# Exploring a minibinder against a Helicobacter DUF4406 protein

An aspartate beside an arginine on a helix marks this site on the target, a DUF4406 domain-containing protein from Helicobacter. Nearby lies a patch of leucines bordered by charged residues.

Target sequence: MMIFVSSPYAAVLSSIKDEAEALSTITSLALDGCKAVVDMGYIPLSPVLAFEGVYNERTQRDCAIGASLEMLKKCDAIYIVRSPYNEYSQGMILEKELATRLNMLIYEGVRNGNTRL

Starting 87-residue binder: SKADIYNELYSDVADMLDDGRISEKDYNAVVAGGKKAAKIKKADPLVVYLVLLDIAERAAAVLAGGDPDELPAEEEVDNFLKWLEAQ

The two are predicted to dock like this:
Amino acid sequence: MMIFVSSPYAAVLSSIKDEAEALSTITSLALDGCKAVVDMGYIPLSPVLAFEGVYNERTQRDCAIGASLEMLKKCDAIYIVRSPYNEYSQGMILEKELATRLNMLIYEGVRNGNTRL
Amino acid sequence: SKADIYNELYSDVADMLDDGRISEKDYNAVVAGGKKAAKIKKADPLVVYLVLLDIAERAAAVLAGGDPDELPAEEEVDNFLKWLEAQ
Repeated sequence: MMIFVSSPYAAVLSSIKDEAEALSTITSLALDGCKAVVDMGYIPLSPVLAFEGVYNERTQRDCAIGASLEMLKKCDAIYIVRSPYNEYSQGMILEKELATRLNMLIYEGVRNGNTRL
Repeated sequence: SKADIYNELYSDVADMLDDGRISEKDYNAVVAGGKKAAKIKKADPLVVYLVLLDIAERAAAVLAGGDPDELPAEEEVDNFLKWLEAQ
């Protein structure tokens, strides 16, 4: 299975004043999601990691959103990284809405993994 | 249906205009964008709906006191349609 990793971007930038710290947090959350998908035995696909430095955030934000939604459609499921930013992340909101309308499998995780073996 | 999804978009942004949340210029830009996108054969109406509604919501946030450095809705729509046509 290929699993789309939904994680926050703009909401983190607006919430953390230090841009370097915000970008580090964004990358860390996306990596946490990708690692969780790998631990499940599946193939992760993160638009946050894939599009880093690719779309101009000022002039191409909607193109990036559109591209992320098209990537989601090509995945078998969505994995939602849980974080304090989720409710304010417009990209994650749109991704979850599309996944719901398409009846996709939705996985949701905790930041440091909640599986106890 | 495709037509139902586009009509939902037009109804949603018309409600925003009637509520004074967006300008008539921004309303017209989003509706015109939806009508152009409806003619793009490979465009997924649901993806178009979500992106264009998000553009309208961000325009509403700008009108309510948002950052004046945000691009005009017309330019955001045009940039998205160019990308959409290239797919």

The binder approaches mainly with helices 3 and 4, covering target Asp62 and the patch at Leu69, Leu94 and Leu98. All structures and outcomes here are computed, and only experiments could confirm them.

## Val47Ile and Glu76Ser

Binder Val47, on helix 3, touches target Leu69, while binder Glu76, on helix 4, lies near target Asp62. What happens with Val47Ile and Glu76Ser?

The pair outperforms the start in silico and becomes the working design. Isoleucine reaches target Leu69, Glu70 and Lys73, while serine only grazes Asp62. Fuller packing, reduced charge repulsion or both may be responsible.

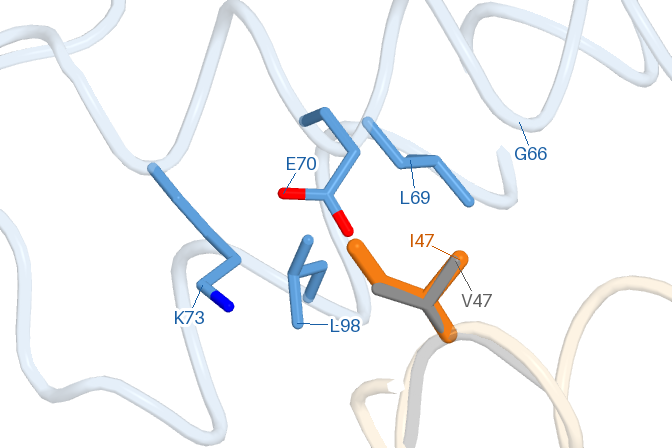
Val47Ile near target Leu69, Glu70 and Lys73, with the old side chain gray, the new one orange and target residues blue. In every panel, a dashed line is a polar contact in that particular model; the description keeps to bonds found in a majority of the models.

## Phe80Tyr

Binder Phe80, on helix 4, rests against target Asp62. What does Phe80Tyr do?

The predicted effect is positive, and the replacement is kept. Tyrosine still meets Asp62, though binder Ile47 loses target Lys73 and binder Val51 loses target Asp62. The hydroxyl may suit these polar surroundings, but the contacts do not explain the gain.

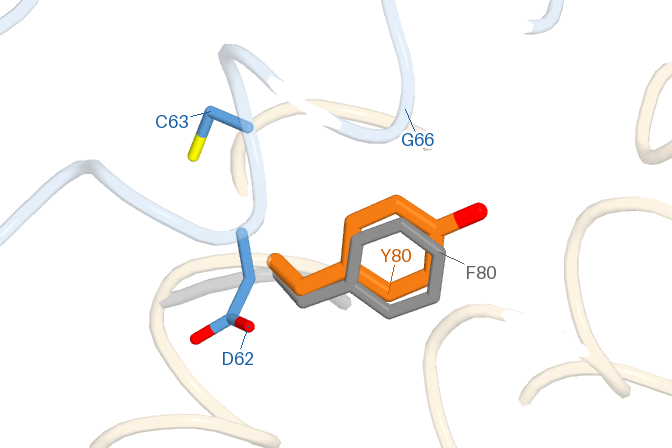
Phe80Tyr beside target Asp62, Cys63 and Gly66.

## Asp54Asn and Lys82Asp

Binder Asp54, on helix 3, hydrogen-bonds to target Gln90, touches Leu94 and sits near Asp62; binder Lys82, on helix 4, has no lasting target contact. How do Asp54Asn and Lys82Asp fare?

This variant is predicted to bind more tightly, and both replacements carry forward. Asparagine keeps only Leu94, and Asp82 stays uninvolved. Removing a negative charge near Asp62 plausibly outweighs the lost hydrogen bond, though neither replacement is tested alone.

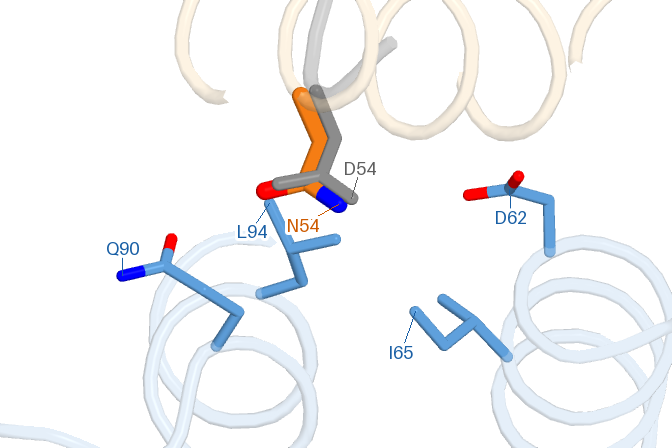
Asp54Asn among target Asp62, Gln90 and Leu94.

## Ile47Lys

Binder Ile47 now contacts target Leu69, Glu70, Lys73 and Leu98. What follows from Ile47Lys?

It underperforms the working design in silico. Lysine forms a salt bridge with target Glu70, but loses Leu98 and brings positive charge close to Lys73. Repulsion and reduced packing probably cost more than the bridge supplies.

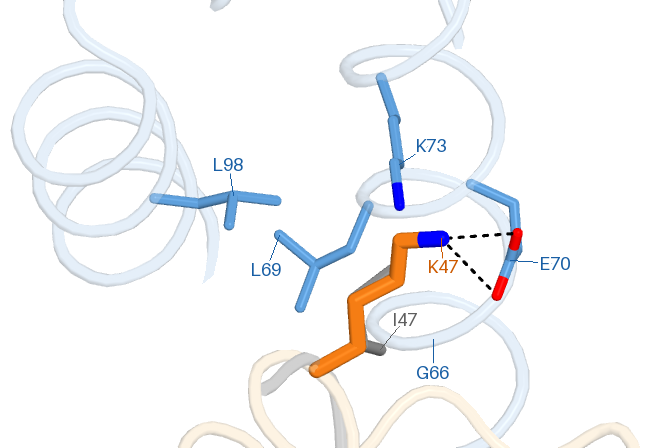
Ile47Lys with target Glu70, Lys73 and Leu98.

## Glu8Gln and Tyr80Asn

Binder Glu8, on helix 1, forms a salt bridge with target Arg101, and binder Tyr80 lies against target Asp62. What about Glu8Gln with Tyr80Asn?

The predicted effect is negative. The bridge disappears, and asparagine only brushes target Asp62 and Cys63. Either loss could matter.

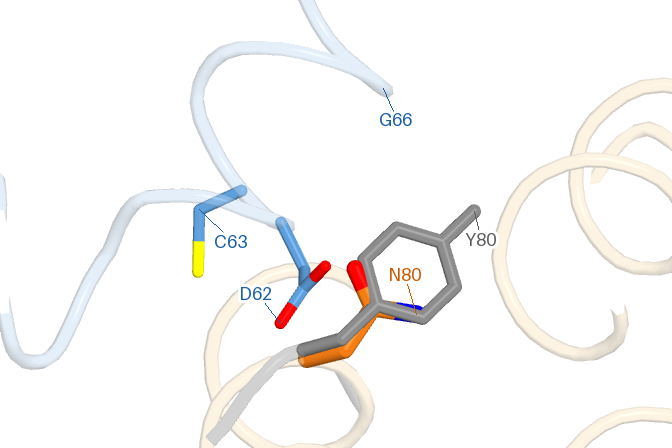
Tyr80Asn near target Asp62 and Cys63.

## Leu46Ala and Leu50His

On helix 3, binder Leu46 touches target Leu98 and Arg101, while binder Leu50 spans target Leu69, Leu94, Glu97 and Leu98. How do Leu46Ala and Leu50His compare?

The variant is predicted to bind more weakly. Alanine scarcely reaches the old partners, and histidine retains only Glu97 and Leu98. Poorer hydrophobic coverage of the leucine patch is a likely cause.

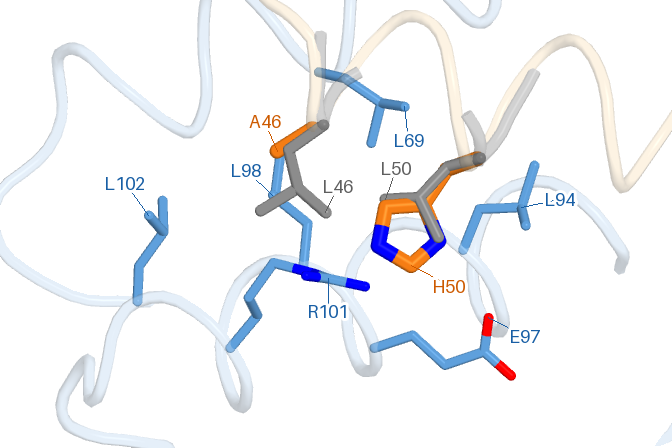
Leu46Ala and Leu50His facing target Leu69, Leu94, Leu98 and Arg101.

## Leu50Met

Binder Leu50 contacts target Glu97 and all three patch leucines. What is the effect of Leu50Met?

Predicted binding is about the same, so leucine stays. Methionine loses target Leu69 but keeps the others, suggesting that a flexible hydrophobic chain can do similar work.

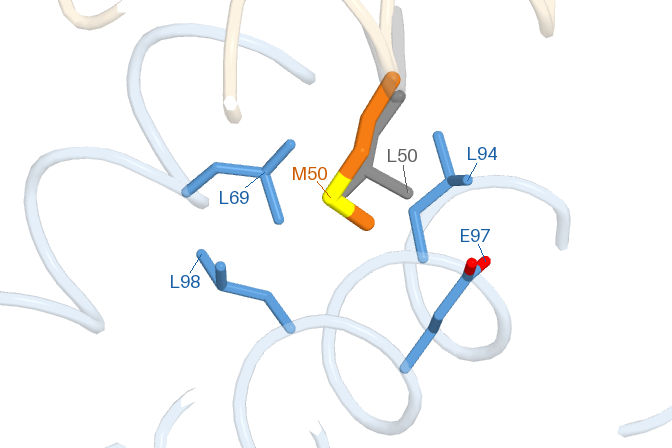
Leu50Met against target Leu69, Leu94, Glu97 and Leu98.

## Arg58Leu and Leu71Lys

Binder Arg58, on helix 3, forms a salt bridge with target Asp62 and lies against target Arg61 despite their like charges. Binder Leu71, in a loop, touches the target's own Arg58. Where do Arg58Leu and Leu71Lys lead?

The predicted effect is strongly negative, and the binder adopts a different pose. Leu58 meets target Cys34, Lys35 and Val38, while the new lysine hydrogen-bonds to the Val38 backbone. Losing the bridge and adding positive charge near a target arginine may both disfavor the earlier arrangement.

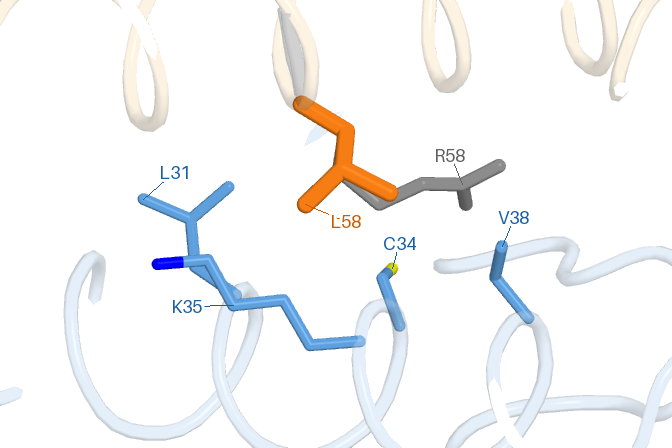
Arg58Leu near target Cys34, Lys35 and Val38, with the old binder laid onto the new pose.

## Leu50Phe and Glu70Asp

Binder Leu50 covers the leucine patch, and binder Glu70, in a loop, forms a salt bridge with target Arg61. What comes of Leu50Phe with Glu70Asp?

The pair roughly matches the working design in silico and is not adopted. Phenylalanine retains target Leu94, Glu97 and Leu98, and aspartate preserves the bridge. Conserved chemistry may explain this, despite a few lost contacts.

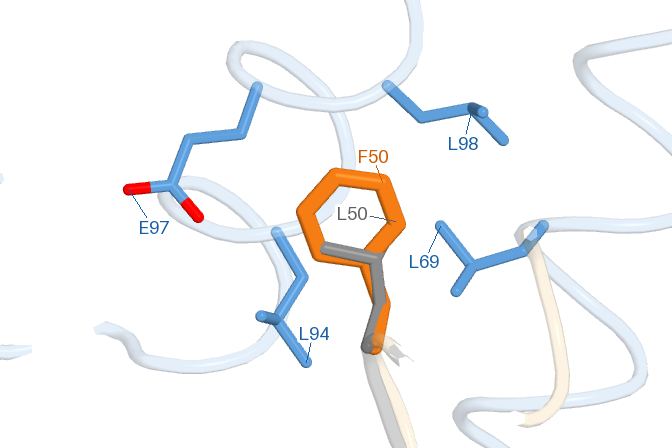
Leu50Phe beside target Leu69, Leu94, Glu97 and Leu98.

## Tyr80Asn

The ring of binder Tyr80 rests on target Asp62. How does Tyr80Asn fare alone?

The design is predicted to bind more weakly. Asparagine again hardly reaches target Asp62 and Cys63. With binder Glu8 intact, this suggests that polarity cannot substitute for the ring's packing.

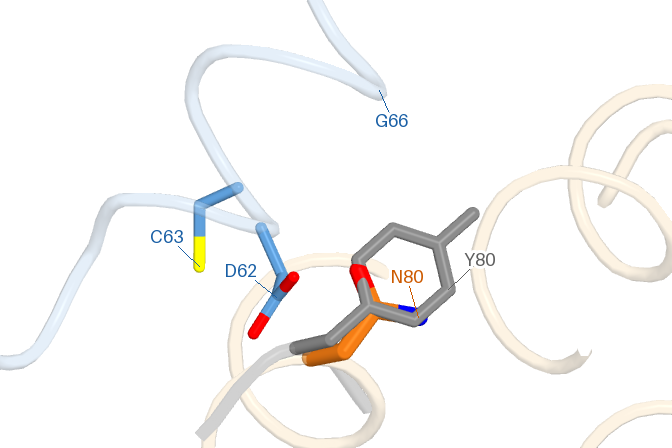
Tyr80Asn with target Asp62, Cys63 and Gly66.

## Ile47Leu and Tyr80Ile

Binder Ile47 meets target Leu69, Glu70, Lys73 and Leu98, and binder Tyr80 meets target Asp62. What do Ile47Leu and Tyr80Ile bring?

They underperform in silico by a wide margin. Leu47 keeps only target Leu69 and Glu70, while Ile80 still touches Asp62. Side-chain shape may matter beyond hydrophobicity, but each replacement's share is unknown.

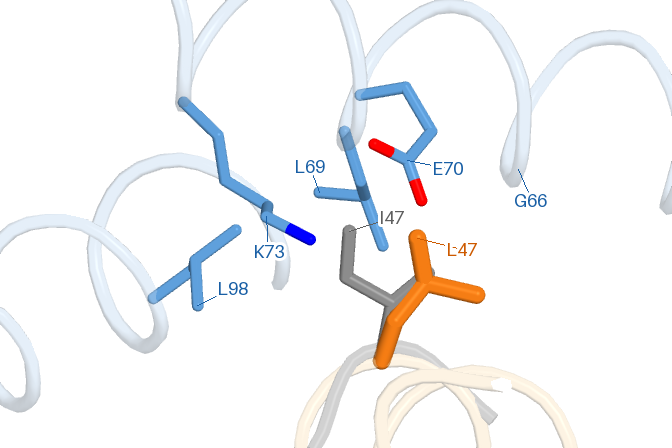
Ile47Leu among target Leu69, Glu70, Lys73 and Leu98.

## Leu46Glu and Leu63Arg

Binder Leu46 touches target Leu98 and Arg101; binder Leu63, also on helix 3, has no regular target partner. What happens with Leu46Glu and Leu63Arg?

The predicted effect is neutral, and neither is kept. Glutamate skims target Leu98 and Leu102, and arginine gains no partner. Packing at binder position 46 appears dispensable, hinting that histidine is the costlier part of the Leu46Ala and Leu50His pair.

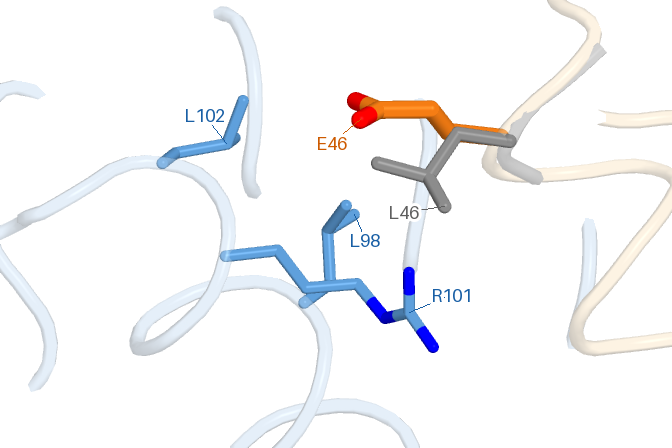
Leu46Glu near target Leu98, Arg101 and Leu102.

## Asp44Ser and Leu46Met

Binder Asp44, in a loop, forms a salt bridge with target Lys73, and binder Leu46 contacts target Leu98 and Arg101. How do Asp44Ser and Leu46Met perform?

Predicted binding hardly moves, so the working design stands. Serine hydrogen-bonds to Lys73 and methionine keeps both of leucine's partners, which probably makes them adequate substitutes.

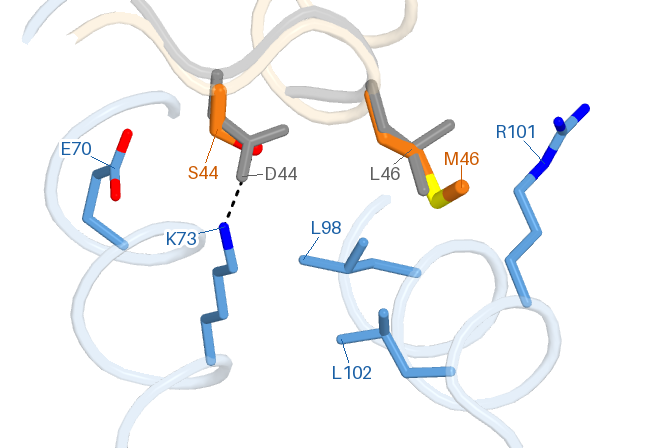
Asp44Ser and Leu46Met beside target Lys73, Leu98 and Arg101.

## Tyr49Ala and Glu70Lys

Binder Tyr49, on helix 3, grazes target Arg101, and binder Glu70 pairs with target Arg61. What results from Tyr49Ala and Glu70Lys?

The variant is about level in silico and is set aside. Alanine makes no lasting contact, and lysine puts a like charge near Arg61. The lost bridge seems nonessential, though a new contact between binder Leu71 and target Thr59 may compensate.

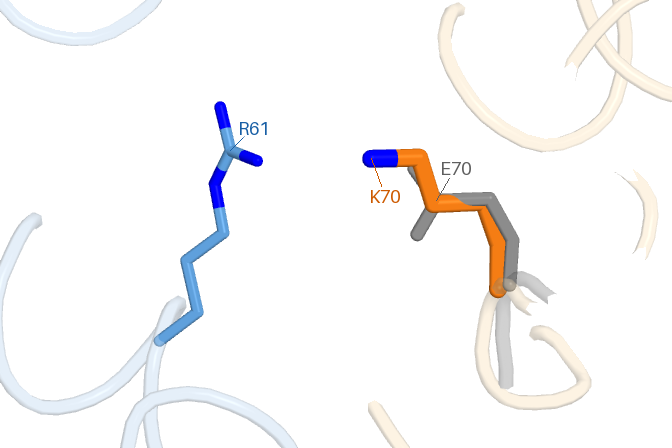
Binder Glu70Lys next to target Arg61.

## Ile47Arg and Leu71Tyr

Binder Ile47 sits among target Leu69, Glu70, Lys73 and Leu98, while binder Leu71 touches target Arg58. What about Ile47Arg with Leu71Tyr?

This pair is predicted to bind far more weakly. The binder cannot be placed reliably, so its new contacts are unknown. Added bulk or charge might disrupt the fit.

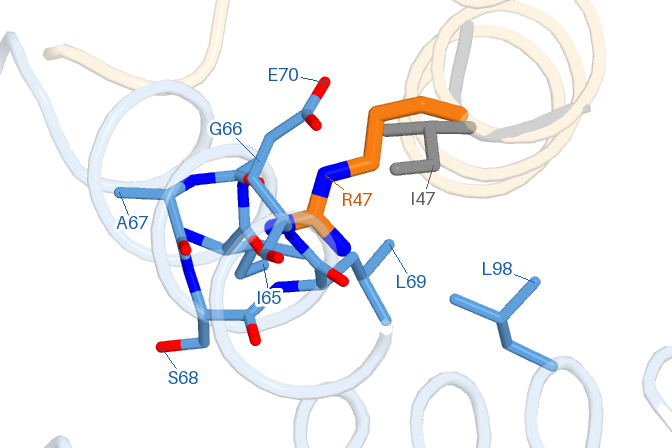
Ile47Arg near target Leu69, Glu70 and Leu98, with the variant laid onto the earlier design's pose.

## Arg58His and Leu71Ala

Binder Arg58 engages target Arg61 and Asp62, and binder Leu71 leans on target Arg58. How do Arg58His and Leu71Ala compare?

They underperform in silico. Neither shorter side chain maintains a target contact, so the lost salt bridge, the lost loop packing or both probably account for the decline.

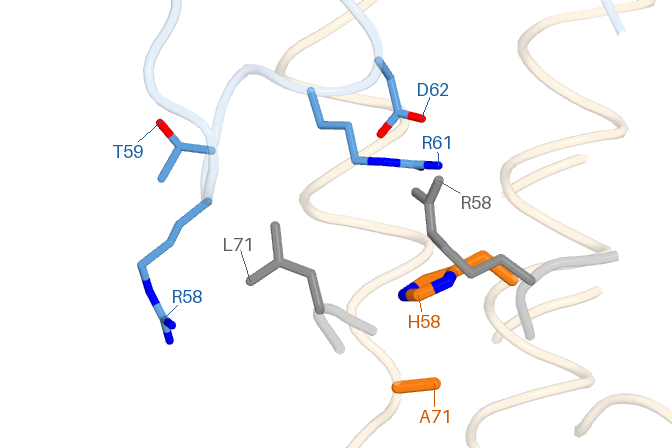
Binder Arg58His and Leu71Ala near target Arg58, Arg61 and Asp62.

## What does this target want from a binder?

The best design carries Val47Ile, Asp54Asn, Glu76Ser, Phe80Tyr and Lys82Asp. It far outperforms the start in silico, with a confidently predicted interface.

Final sequence: SKADIYNELYSDVADMLDDGRISEKDYNAVVAGGKKAAKIKKADPLIVYLVLLNIAERAAAVLAGGDPDELPAEESVDNYLDWLEAQ

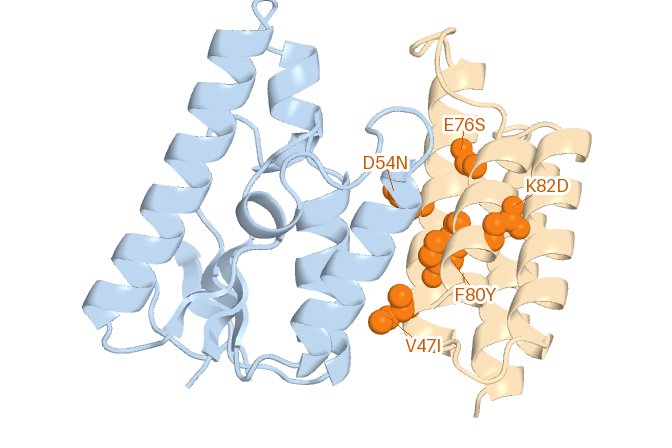
The final complex, with the target pale blue, the binder pale orange and side chains that differ from the start as orange spheres.

At the target's leucine patch, the predictions favor isoleucine at binder position 47 and a sizeable hydrophobic residue at 50, where leucine, methionine and phenylalanine appear comparable. Around target Asp62, they favor binder Tyr80 and, judging from paired replacements, Arg58 with neutral residues at 54 and 76. Binder Leu71 seems worth keeping against target Arg58. Binder Ile55, Asp69, Asn79 and Trp83 also make contacts but remain untested.

Binder positions 44, 46, 49 and 70 appear more forgiving. The predictions argue against lysine at 47 and asparagine at 80. Paired replacements also counsel against arginine or leucine at 47, histidine at 50, isoleucine at 80, and giving up binder Arg58 and Leu71 together.